# Refining a nanobody against sirohydrochlorin cobaltochelatase

The target is a bacterial sirohydrochlorin cobaltochelatase, or possibly one domain of it: MKDAMLVMVHGSPRPIANTDMFAVVDVVRERGVYPIVEVGFMECNEPSIPQAIDRCVEQGAQRVIAVPYFLHTGMHVTDDLPNLLDQAQAQYPEVQFLMGDYLGHDPLLADVILERAKQVEA

The starting nanobody, numbered sequentially rather than by an antibody scheme, is: EVQLVESGGGLVQPGGSLRLSCTASGMIRSINSMGWYRQAPGNQRELAATIKSDGSTNYADSVKGRFTISRDKNTVYLQMNSLKPEDTAVYYCHLFASTERYRLASYWGQGTQVTVSS

Computed backbone of the complex, before any changes:
């Protein structure tokens, strides 16, 4: 079974705002866990989430594992992203779609916050 | 271990009606949507109808006005009226749900045959 990881991102009218997210995704690609890694945007930027799913399928994905690149829950995480995946399921009936949790909270995020605070103390 | 149990398929004459049902069981936290896909021999599986948790529905153009999807808790129904030979297919129940294992995942039934023939 060929897996694709789809990173789902809000997007920004200022494309430079996405630079740090792409850097994180590049690290994910370098780790080599998934043969296919795509980024899809909800708004403002290309590829859109539907276009990124098309790219995953064109590369032979049989299962798409979607992860919301969001720190907070909201209508996007609870409604919009699931609806886009449900639409993708209708377009690609033979592909399995899964969605992971949004980033929300994790000890690793707490470590990053504390590190950034420490950097300005001295 | 989510399970989908389908029923209601069979043989019917053109113009007839059938009602499909599918019950989802297992460790389901919440249902995002349920629906029906169909696959005729030699064709790709295609959407027939879906119903979301908010009650909104989506139908393939080929079945609009003839098919009605509805849901009661973990059971989804497809009322199929004015059936045509072109509706002959295996109908698969689909569930898109949050479970203990996954935030959201697709699950499929084994399929039920619908045959519309004289």
């Amino acid at each position: 079974m060929k897996d694709a990881m789809l990173v789902m991102v809000h997007g920004s009218p200022r494309p430079i705002a996405n630079t740090d997210m792409f850097a994180v995704v590049d690290v994910v690609r370098e780790r080599g866990v998934y043969p296919i890694v795509e980024v899809g945007f909800m708004e403002c930027n290309e590829p859109s989430i539907p276009q990124a799913i098309d790219r995953c399928v064109e590369q032979g994905a049989q299962r798409v594992i979607a992860v919301p690149y969001f720190l907070h829950t909201g209508m996007h995480v609870t409604d919009d992203l699931p609806n886009l995946l449900d639409q993708a399921q209708a377009q690609y009936p033979e592909v399995q779609f899964l969605m992971g949790d949004y980033l929300g909270h994790d000890p690793l995020l707490a470590d990053v916050i504390l590190e950034r605070a420490k950097q300005v103390e001295a | 271990e989510v399970q989908l149990v389908e029923s209601g398929g069979g043989l019917v004459q053109p113009g007839g009606s059938l009602r499909l049902s599918c019950t989802a069981s297992g460790m389901i936290r919440s249902i995002n949507s349920m629906g029906w896909y169909r696959q005729a021999p030699g064709n790709q599986r295609e959407l027939a109808a879906t119903i979301k948790s908010d009650g909104s529905t989506n139908y393939a153009d080929s079945v609009k006005g003839r098919f009605t999807i509805s849901r009661d808790k973990n059971t989804v129904y497809l009322q199929m009226n004015s059936l045509k030979p072109e509706d002959t297919a295996v109908y698969y129940c689909h569930l898109f749900a949050s479970t203990e294992r996954y935030r959201l995942a697709s699950y499929w039934g084994q399929g039920t045959q619908v045959t519309v023939s004289s």

All structures and binding effects described here are computed predictions, and none has been measured.

## The binder's contacts with the target helix

Trial 1 makes the substitution F96A in CDR3, where the binder's Phe96 rests against Leu85 and Asp86 in a target helix. With F96A in place, predicted binding is far weaker than for the starting design. The variant has no reliable bound position. Alanine removes the whole aromatic ring, which probably supplies nonpolar contact that seats the binder on the helix.

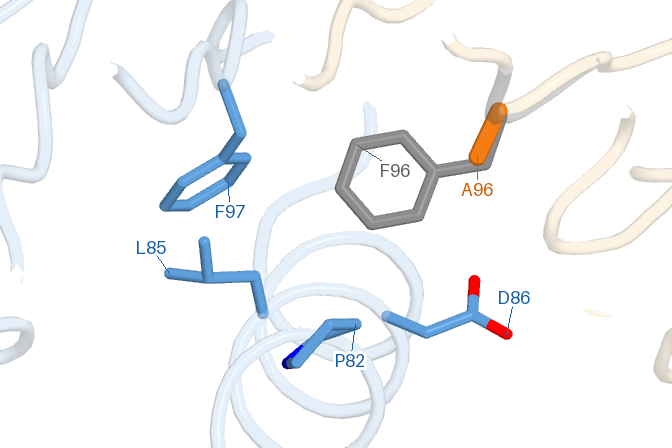
F96A laid onto the earlier design's pose, with the old side chain in gray, the new one in orange, and target residues Pro82, Leu85, Asp86 and Phe97 in blue. The close-ups each come from a single predicted structure, whose polar contacts are dashed; a bond that most other predictions lack is treated as absent in the text.

Trial 2 combines N32L and L104V. The binder's Asn32, in CDR1, only grazes target Pro82 and Asp86. Its Leu104, in CDR3, lies against target Pro82 and Met99 and forms a backbone hydrogen bond with the latter. The predicted effect on binding is negative, and again the placement of the binder is uncertain. Valine may be too short to fill the space, or leucine may suit the partly polar surroundings poorly, but the two effects cannot be separated.

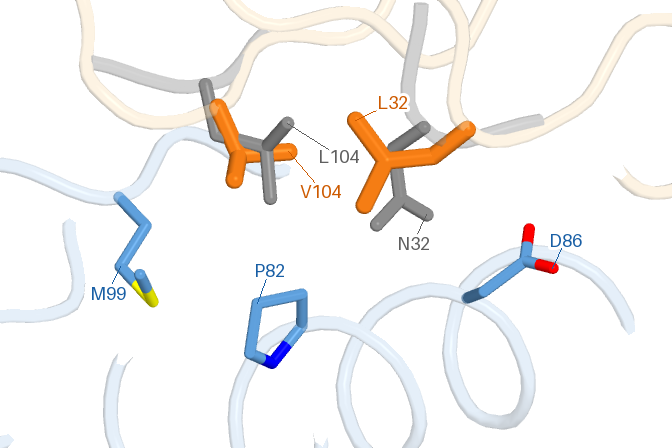
N32L and L104V, shown with target Pro82, Asp86 and Met99.

Trial 3 tries H94Y at the base of CDR3, where the binder's His94 leans on target Gln89. The computed result is a gain in affinity. Tyr94 keeps that contact and adds a hydrogen bond to target Asp86, probably because its hydroxyl reaches farther than histidine can. The binder's Phe96 also picks up target Pro82, and its Ser106 gains a hydrogen bond to the backbone of target Phe97. The H94Y design becomes the running best.

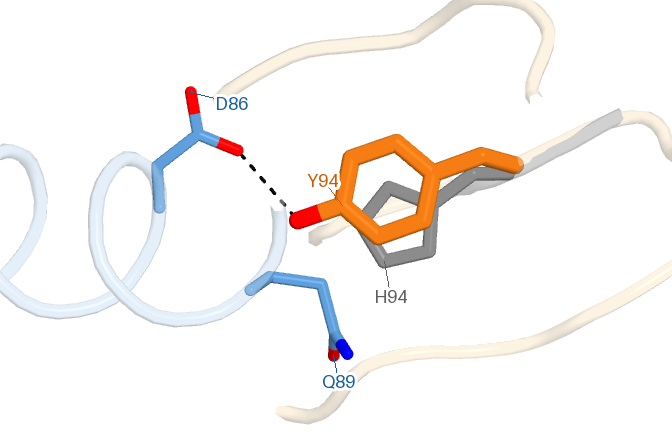
H94Y, shown with target Asp86 and Gln89.

Trial 4 applies F96A to this new background, in which the binder's Phe96 covers target Pro82, Leu85 and Asp86. With alanine there, modelled binding is much weaker than for the running best, and no dependable arrangement of the complex emerges. The added hydrogen bond from Tyr94 apparently cannot make up for the missing ring.

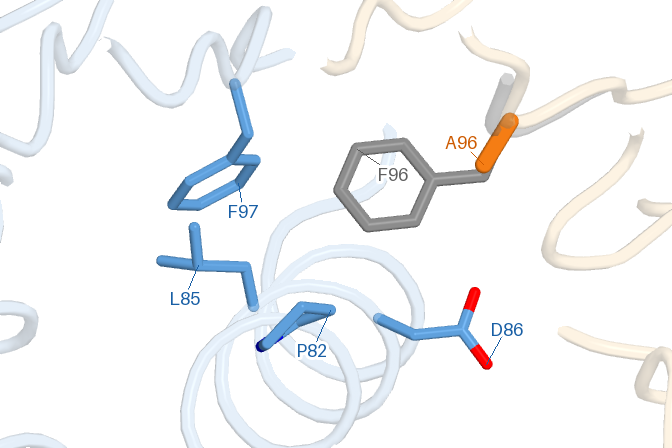
F96A laid onto the earlier design's pose, with target Pro82, Leu85, Asp86 and Phe97.

Trial 5 pairs K52Y with Y94F. The binder's Lys52, in CDR2, brushes target Asn83 and Asp86, while its Tyr94 hydrogen-bonds to Asp86 and touches Gln89. The predicted outlook for binding is unfavorable. Tyr52 settles against Asp86 and Phe94 still meets Gln89, but the hydrogen bond from position 94 is gone, as is the contact between binder Phe96 and target Pro82. Losing a hydroxyl and a positive charge near the acidic Asp86 could each contribute. The running best keeps Lys52 and Tyr94.

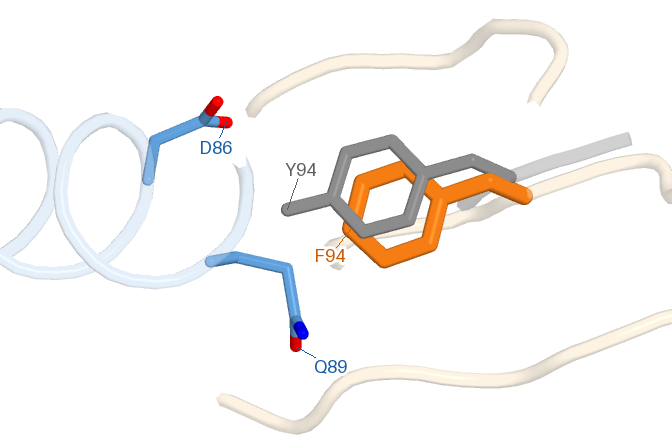
Y94F, shown with target Asp86 and Gln89.

## CDR3 between the target's helix and strand

Trial 6 introduces S106T. The binder's Ser106 hydrogen-bonds to target Gln89 and holds the backbone of Phe97, in a target strand, through both its own backbone and its side chain. The prediction points to a loss in affinity. Thr106 keeps the bond to Gln89 and the backbone pairing, and it presses more closely against Gln89, while binder Lys52 gains a hydrogen bond to target Asn83. However, the side-chain bond to Phe97 disappears. Threonine's extra methyl group may restrict how the hydroxyl can turn in this space, and Ser106 stays.

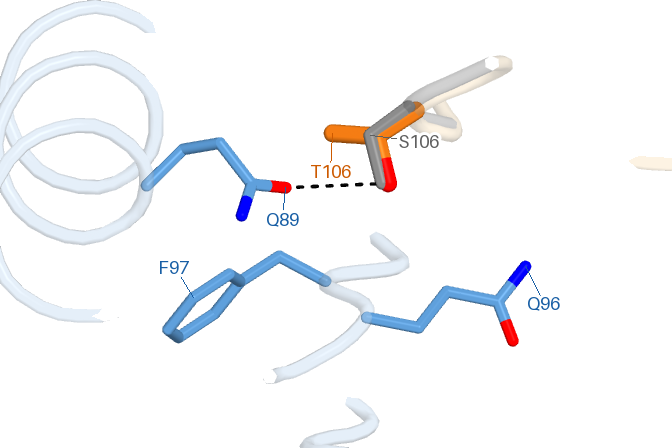
S106T, shown with target Gln89, Gln96 and Phe97.

Trial 7 combines Y94H and L104F. The binder's Tyr94 engages target Asp86 and Gln89, and its Leu104 sits against target Pro82 and Met99. With both substitutions in place, binding is predicted to be stronger than for the running best. Phe104 keeps leucine's partners and the backbone bond to Met99, and binder Asn32 gains a hydrogen bond to target Asn83. His94 touches only Gln89, and Ser106 gives up its side-chain bond to target Phe97, so neither of the hydrogen bonds gained in trial 3 is indispensable.

Because His94 is the original residue, this variant differs from the start by L104F alone, and it outperforms a design that had already improved on the start. That isolates phenylalanine as a predicted gain, probably because its ring fills the nonpolar space between Pro82 and Met99 more completely. The design with His94 and Phe104 is now the running best.

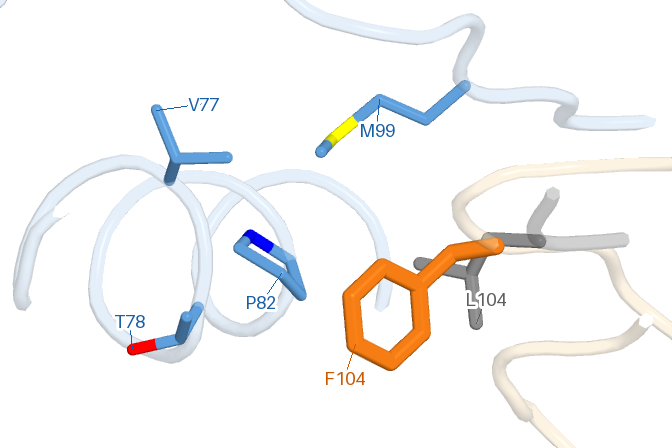
L104F, shown with target Val77, Thr78, Pro82 and Met99.

Trial 8 tests F96D, replacing the binder ring that lies across target Pro82, Leu85 and Asp86. The computed outlook for binding is strongly negative, and the binder cannot be placed with confidence. Aspartate removes the ring, as alanine does, and would also bring a negative charge close to target Asp86.

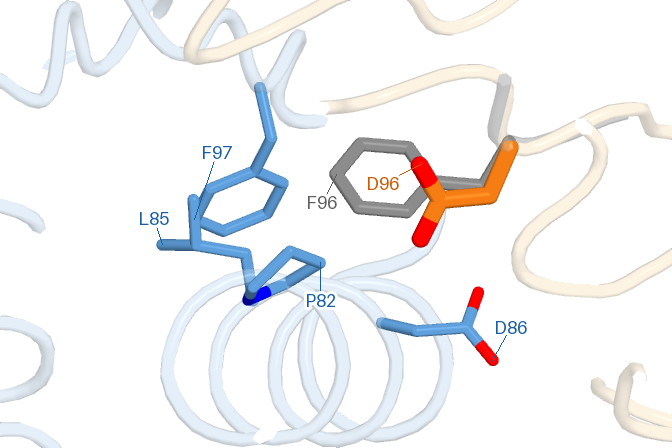
F96D laid onto the earlier design's pose, with target Pro82, Leu85, Asp86 and Phe97.

## The CDR1 and CDR3 loops

Trial 9 makes R29Y in CDR1, where the binder's Arg29 has no lasting contact with the target. The predicted result is a gain in affinity. Tyr29 has no lasting contact either, and the changes appear in CDR3. Binder Arg101 now lies against target Asp101 and forms a salt bridge with it, and binder Tyr102 hydrogen-bonds to target Thr73 while leaving Leu98. Binder Arg103 loses its hold on target Met99.

The substitution may influence how CDR3 sits, although the contacts do not explain how. R29Y joins the running best.

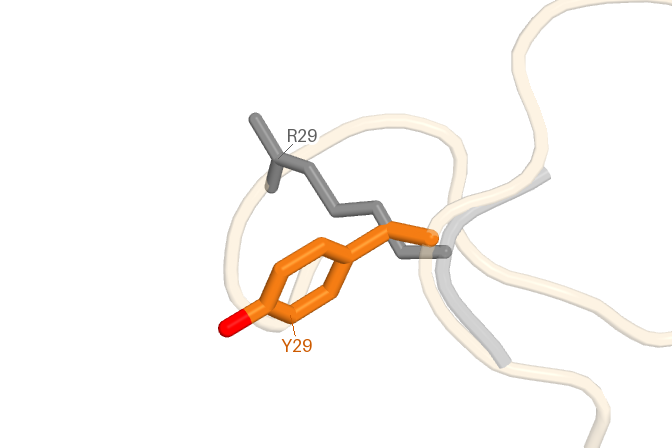
R29Y, with no target residue close enough to be drawn.

Trial 10 tries F104W, where the binder's Phe104 nestles against target Pro82 and Met99. With tryptophan in place, expected binding is weaker than for the running best. Trp104 keeps both partners and the backbone bond, but contacts shift around it. Binder Asn32 leaves target Pro82 and gains a hydrogen bond to Asp86, and binder Ser106 gains a backbone bond to target Phe97. Binder Leu47 loses target Ala90, and binder Arg101 fits less closely against target Asp101. The larger ring system may exceed the available space and nudge the binder aside, so Phe104 remains.

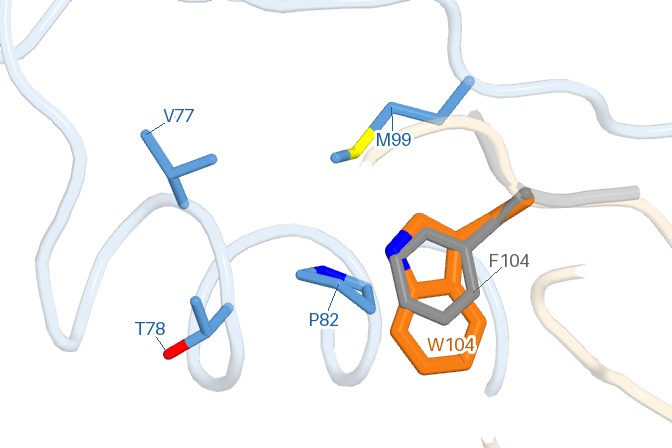
F104W, shown with target Val77, Thr78, Pro82 and Met99.

Trial 11 pairs S98A with R103K, both in CDR3. The binder's Ser98 makes no consistent target contact, and its Arg103 lies against target Asp101. The modelled effect on binding is negative. Ala98 also stays clear of the target, Lys103 touches target Gly100 and Asp101, and Ser106 gains the backbone bond to target Phe97. Binder Arg101, however, loses its contact and salt bridge with target Asp101. That loss is a plausible cause, though either substitution could be behind it, and neither is kept.

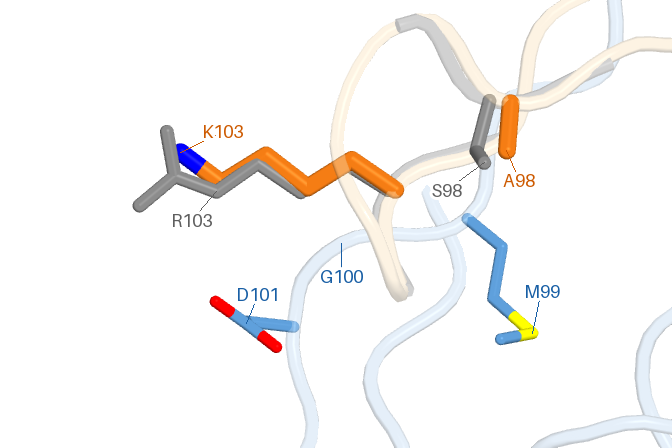
S98A and R103K, shown with target Met99, Gly100 and Asp101.

Trial 12 tests Y102F. The binder's Tyr102 hydrogen-bonds to target Thr73 and fits against Thr73, Val77, Thr78 and the target's own Tyr102. The prediction shows no real difference in affinity. Phe102 loses the hydrogen bond but touches the same residues, which suggests that the ring matters more than its hydroxyl. A hydrogen bond can add little when water serves as an equally good partner. The running best retains tyrosine.

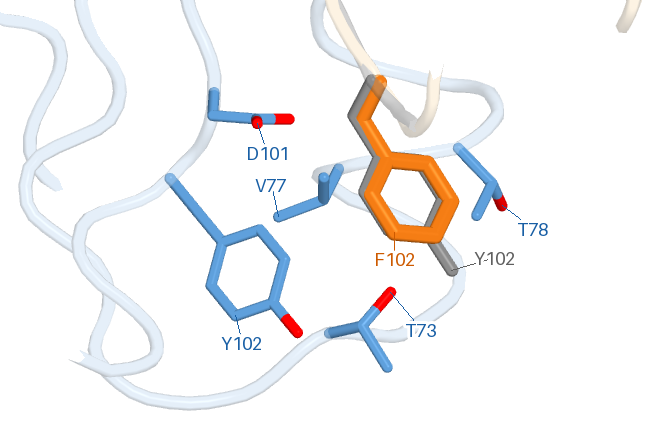
Y102F, shown with target Thr73, Val77, Thr78, Asp101 and Tyr102.

Trial 13 combines N32H and A105G. The binder's Asn32 touches target Pro82 and hydrogen-bonds to Asn83, while its Ala105 only skims target Phe97 and Leu98. With this pair in place, predicted binding is far weaker than for the running best. His32 keeps the hydrogen bond and spreads across Pro82, Asn83 and Asp86, and Gly105 remains at the margin. Farther away, binder Arg101 again loses its contact and salt bridge with target Asp101. Glycine may loosen CDR3, or histidine may crowd the helix, but the trial cannot tell these apart. Both substitutions are dropped.

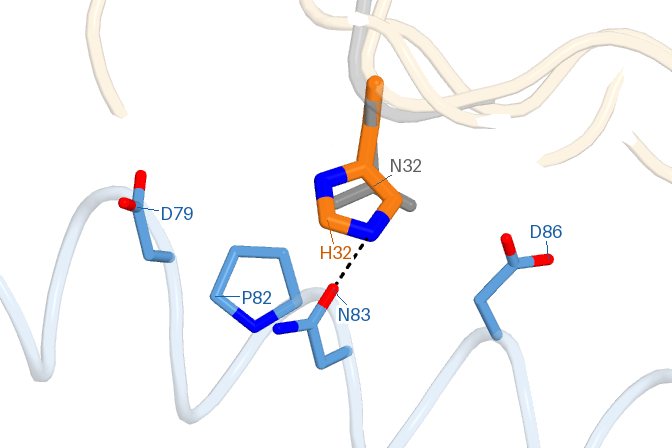
N32H, shown with target Asp79, Pro82, Asn83 and Asp86.

Trial 14 makes F96L, at the binder position that covers target Pro82, Leu85 and Asp86. The predicted outlook is a large loss of binding, with no trustworthy model of the complex. Leucine is nonpolar and fairly large, yet it fares poorly, as alanine and aspartate do. This site seems to need the breadth and flatness of the ring as well as its nonpolar character.

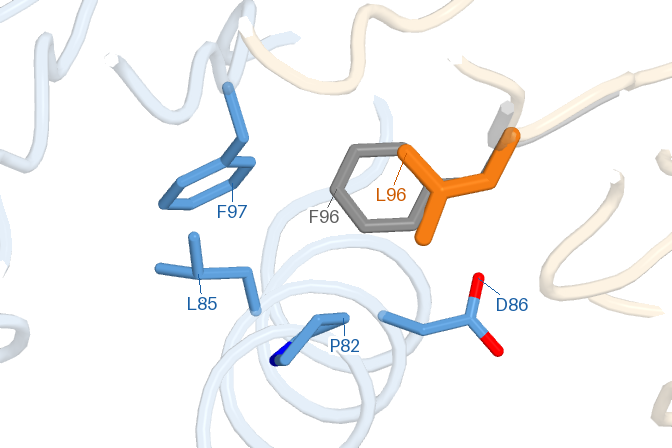
F96L laid onto the earlier design's pose, with target Pro82, Leu85, Asp86 and Phe97.

Trial 15 introduces R103T, where the binder's Arg103 rests beside target Asp101. Computed affinity comes out about the same. Thr103 touches target Gly100 and Asp101, and binder Tyr102 loses its hydrogen bond to target Thr73, which again seems to cost little. The salt bridge from binder Arg101 survives, so position 103 apparently needs no positive charge of its own. The running best is unchanged.

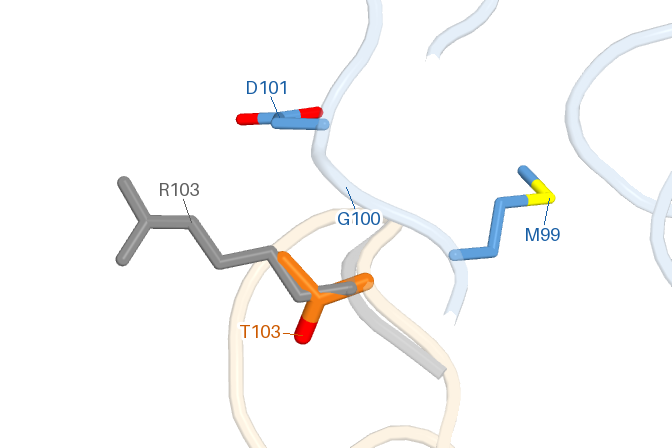
R103T, shown with target Met99, Gly100 and Asp101.

Trial 16 pairs Y102M with F104M. The binder's Tyr102 occupies the patch formed by target Thr73, Val77, Thr78 and Tyr102, and its Phe104 lies against target Pro82 and Met99. With methionine at both positions, binding is expected to be much weaker than for the running best. Met104 keeps phenylalanine's contacts, but Met102 leaves its patch to lie against target Asp101 and form a backbone bond with it. Binder Arg101 loses its contact and salt bridge with that same aspartate. Flexible chains probably hold this loop less well than rings do, although the share of each substitution is unknown.

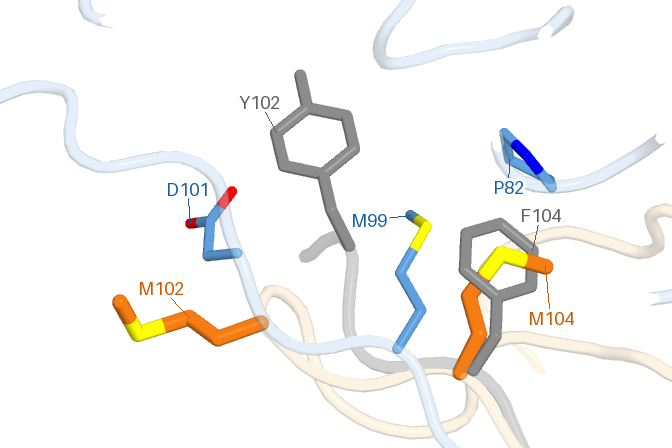
Y102M and F104M, with the old binder laid onto the new pose beside target Pro82, Met99 and Asp101.

## What this target wants from a binder

The best design overall comes from trial 9 and carries R29Y and L104F relative to the start. It is predicted to bind far better than the starting nanobody, with a confidently modelled interface.

Its sequence is: EVQLVESGGGLVQPGGSLRLSCTASGMIYSINSMGWYRQAPGNQRELAATIKSDGSTNYADSVKGRFTISRDKNTVYLQMNSLKPEDTAVYYCHLFASTERYRFASYWGQGTQVTVSS

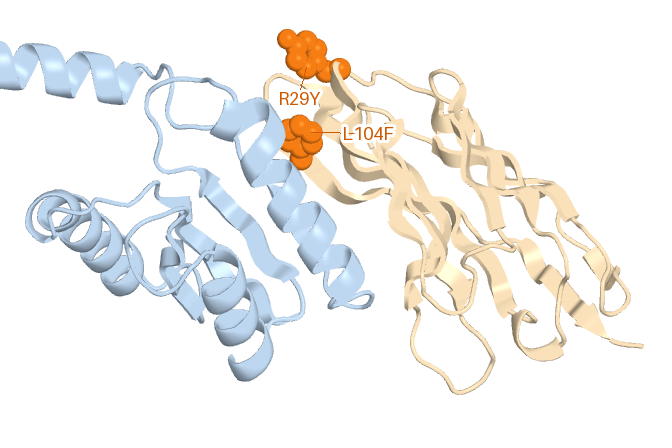
The whole final complex, with the target in pale blue, the binder in pale orange, and the side chains that differ from the start as orange spheres.

The predictions favor aromatic rings at three CDR3 positions. Binder Phe96 covers target Pro82, Leu85 and Asp86, and tolerates none of the replacements tried. Binder Phe104 fits against target Pro82 and Met99 and pairs with the Met99 backbone, doing better than either leucine or tryptophan. At binder position 102, tyrosine and phenylalanine serve about equally against target Thr73, Val77, Thr78 and Tyr102.

Around these rings, the predictions favor keeping the salt bridge from binder Arg101 to target Asp101, since every variant that loses it fares worse. Binder Asn32, Ser33 and Ser106 provide hydrogen bonds to target Asn83, Asp86 and Gln89, respectively. Framework residues Tyr37, Arg45, Leu47 and Trp108 cover target Gln89, Ala90 and Pro93, although they and Ser33 remain untested. Tyrosine is preferred to arginine at binder position 29 without any steady target contact, and position 103 accepts threonine as readily as arginine.

The predictions argue against alanine, aspartate or leucine at binder position 96, tryptophan at 104, threonine at 106, and methionine at 102 and 104 together. They also caution against judging a substitution by its own contacts alone, because several variants keep or extend those contacts while losing others elsewhere in the interface.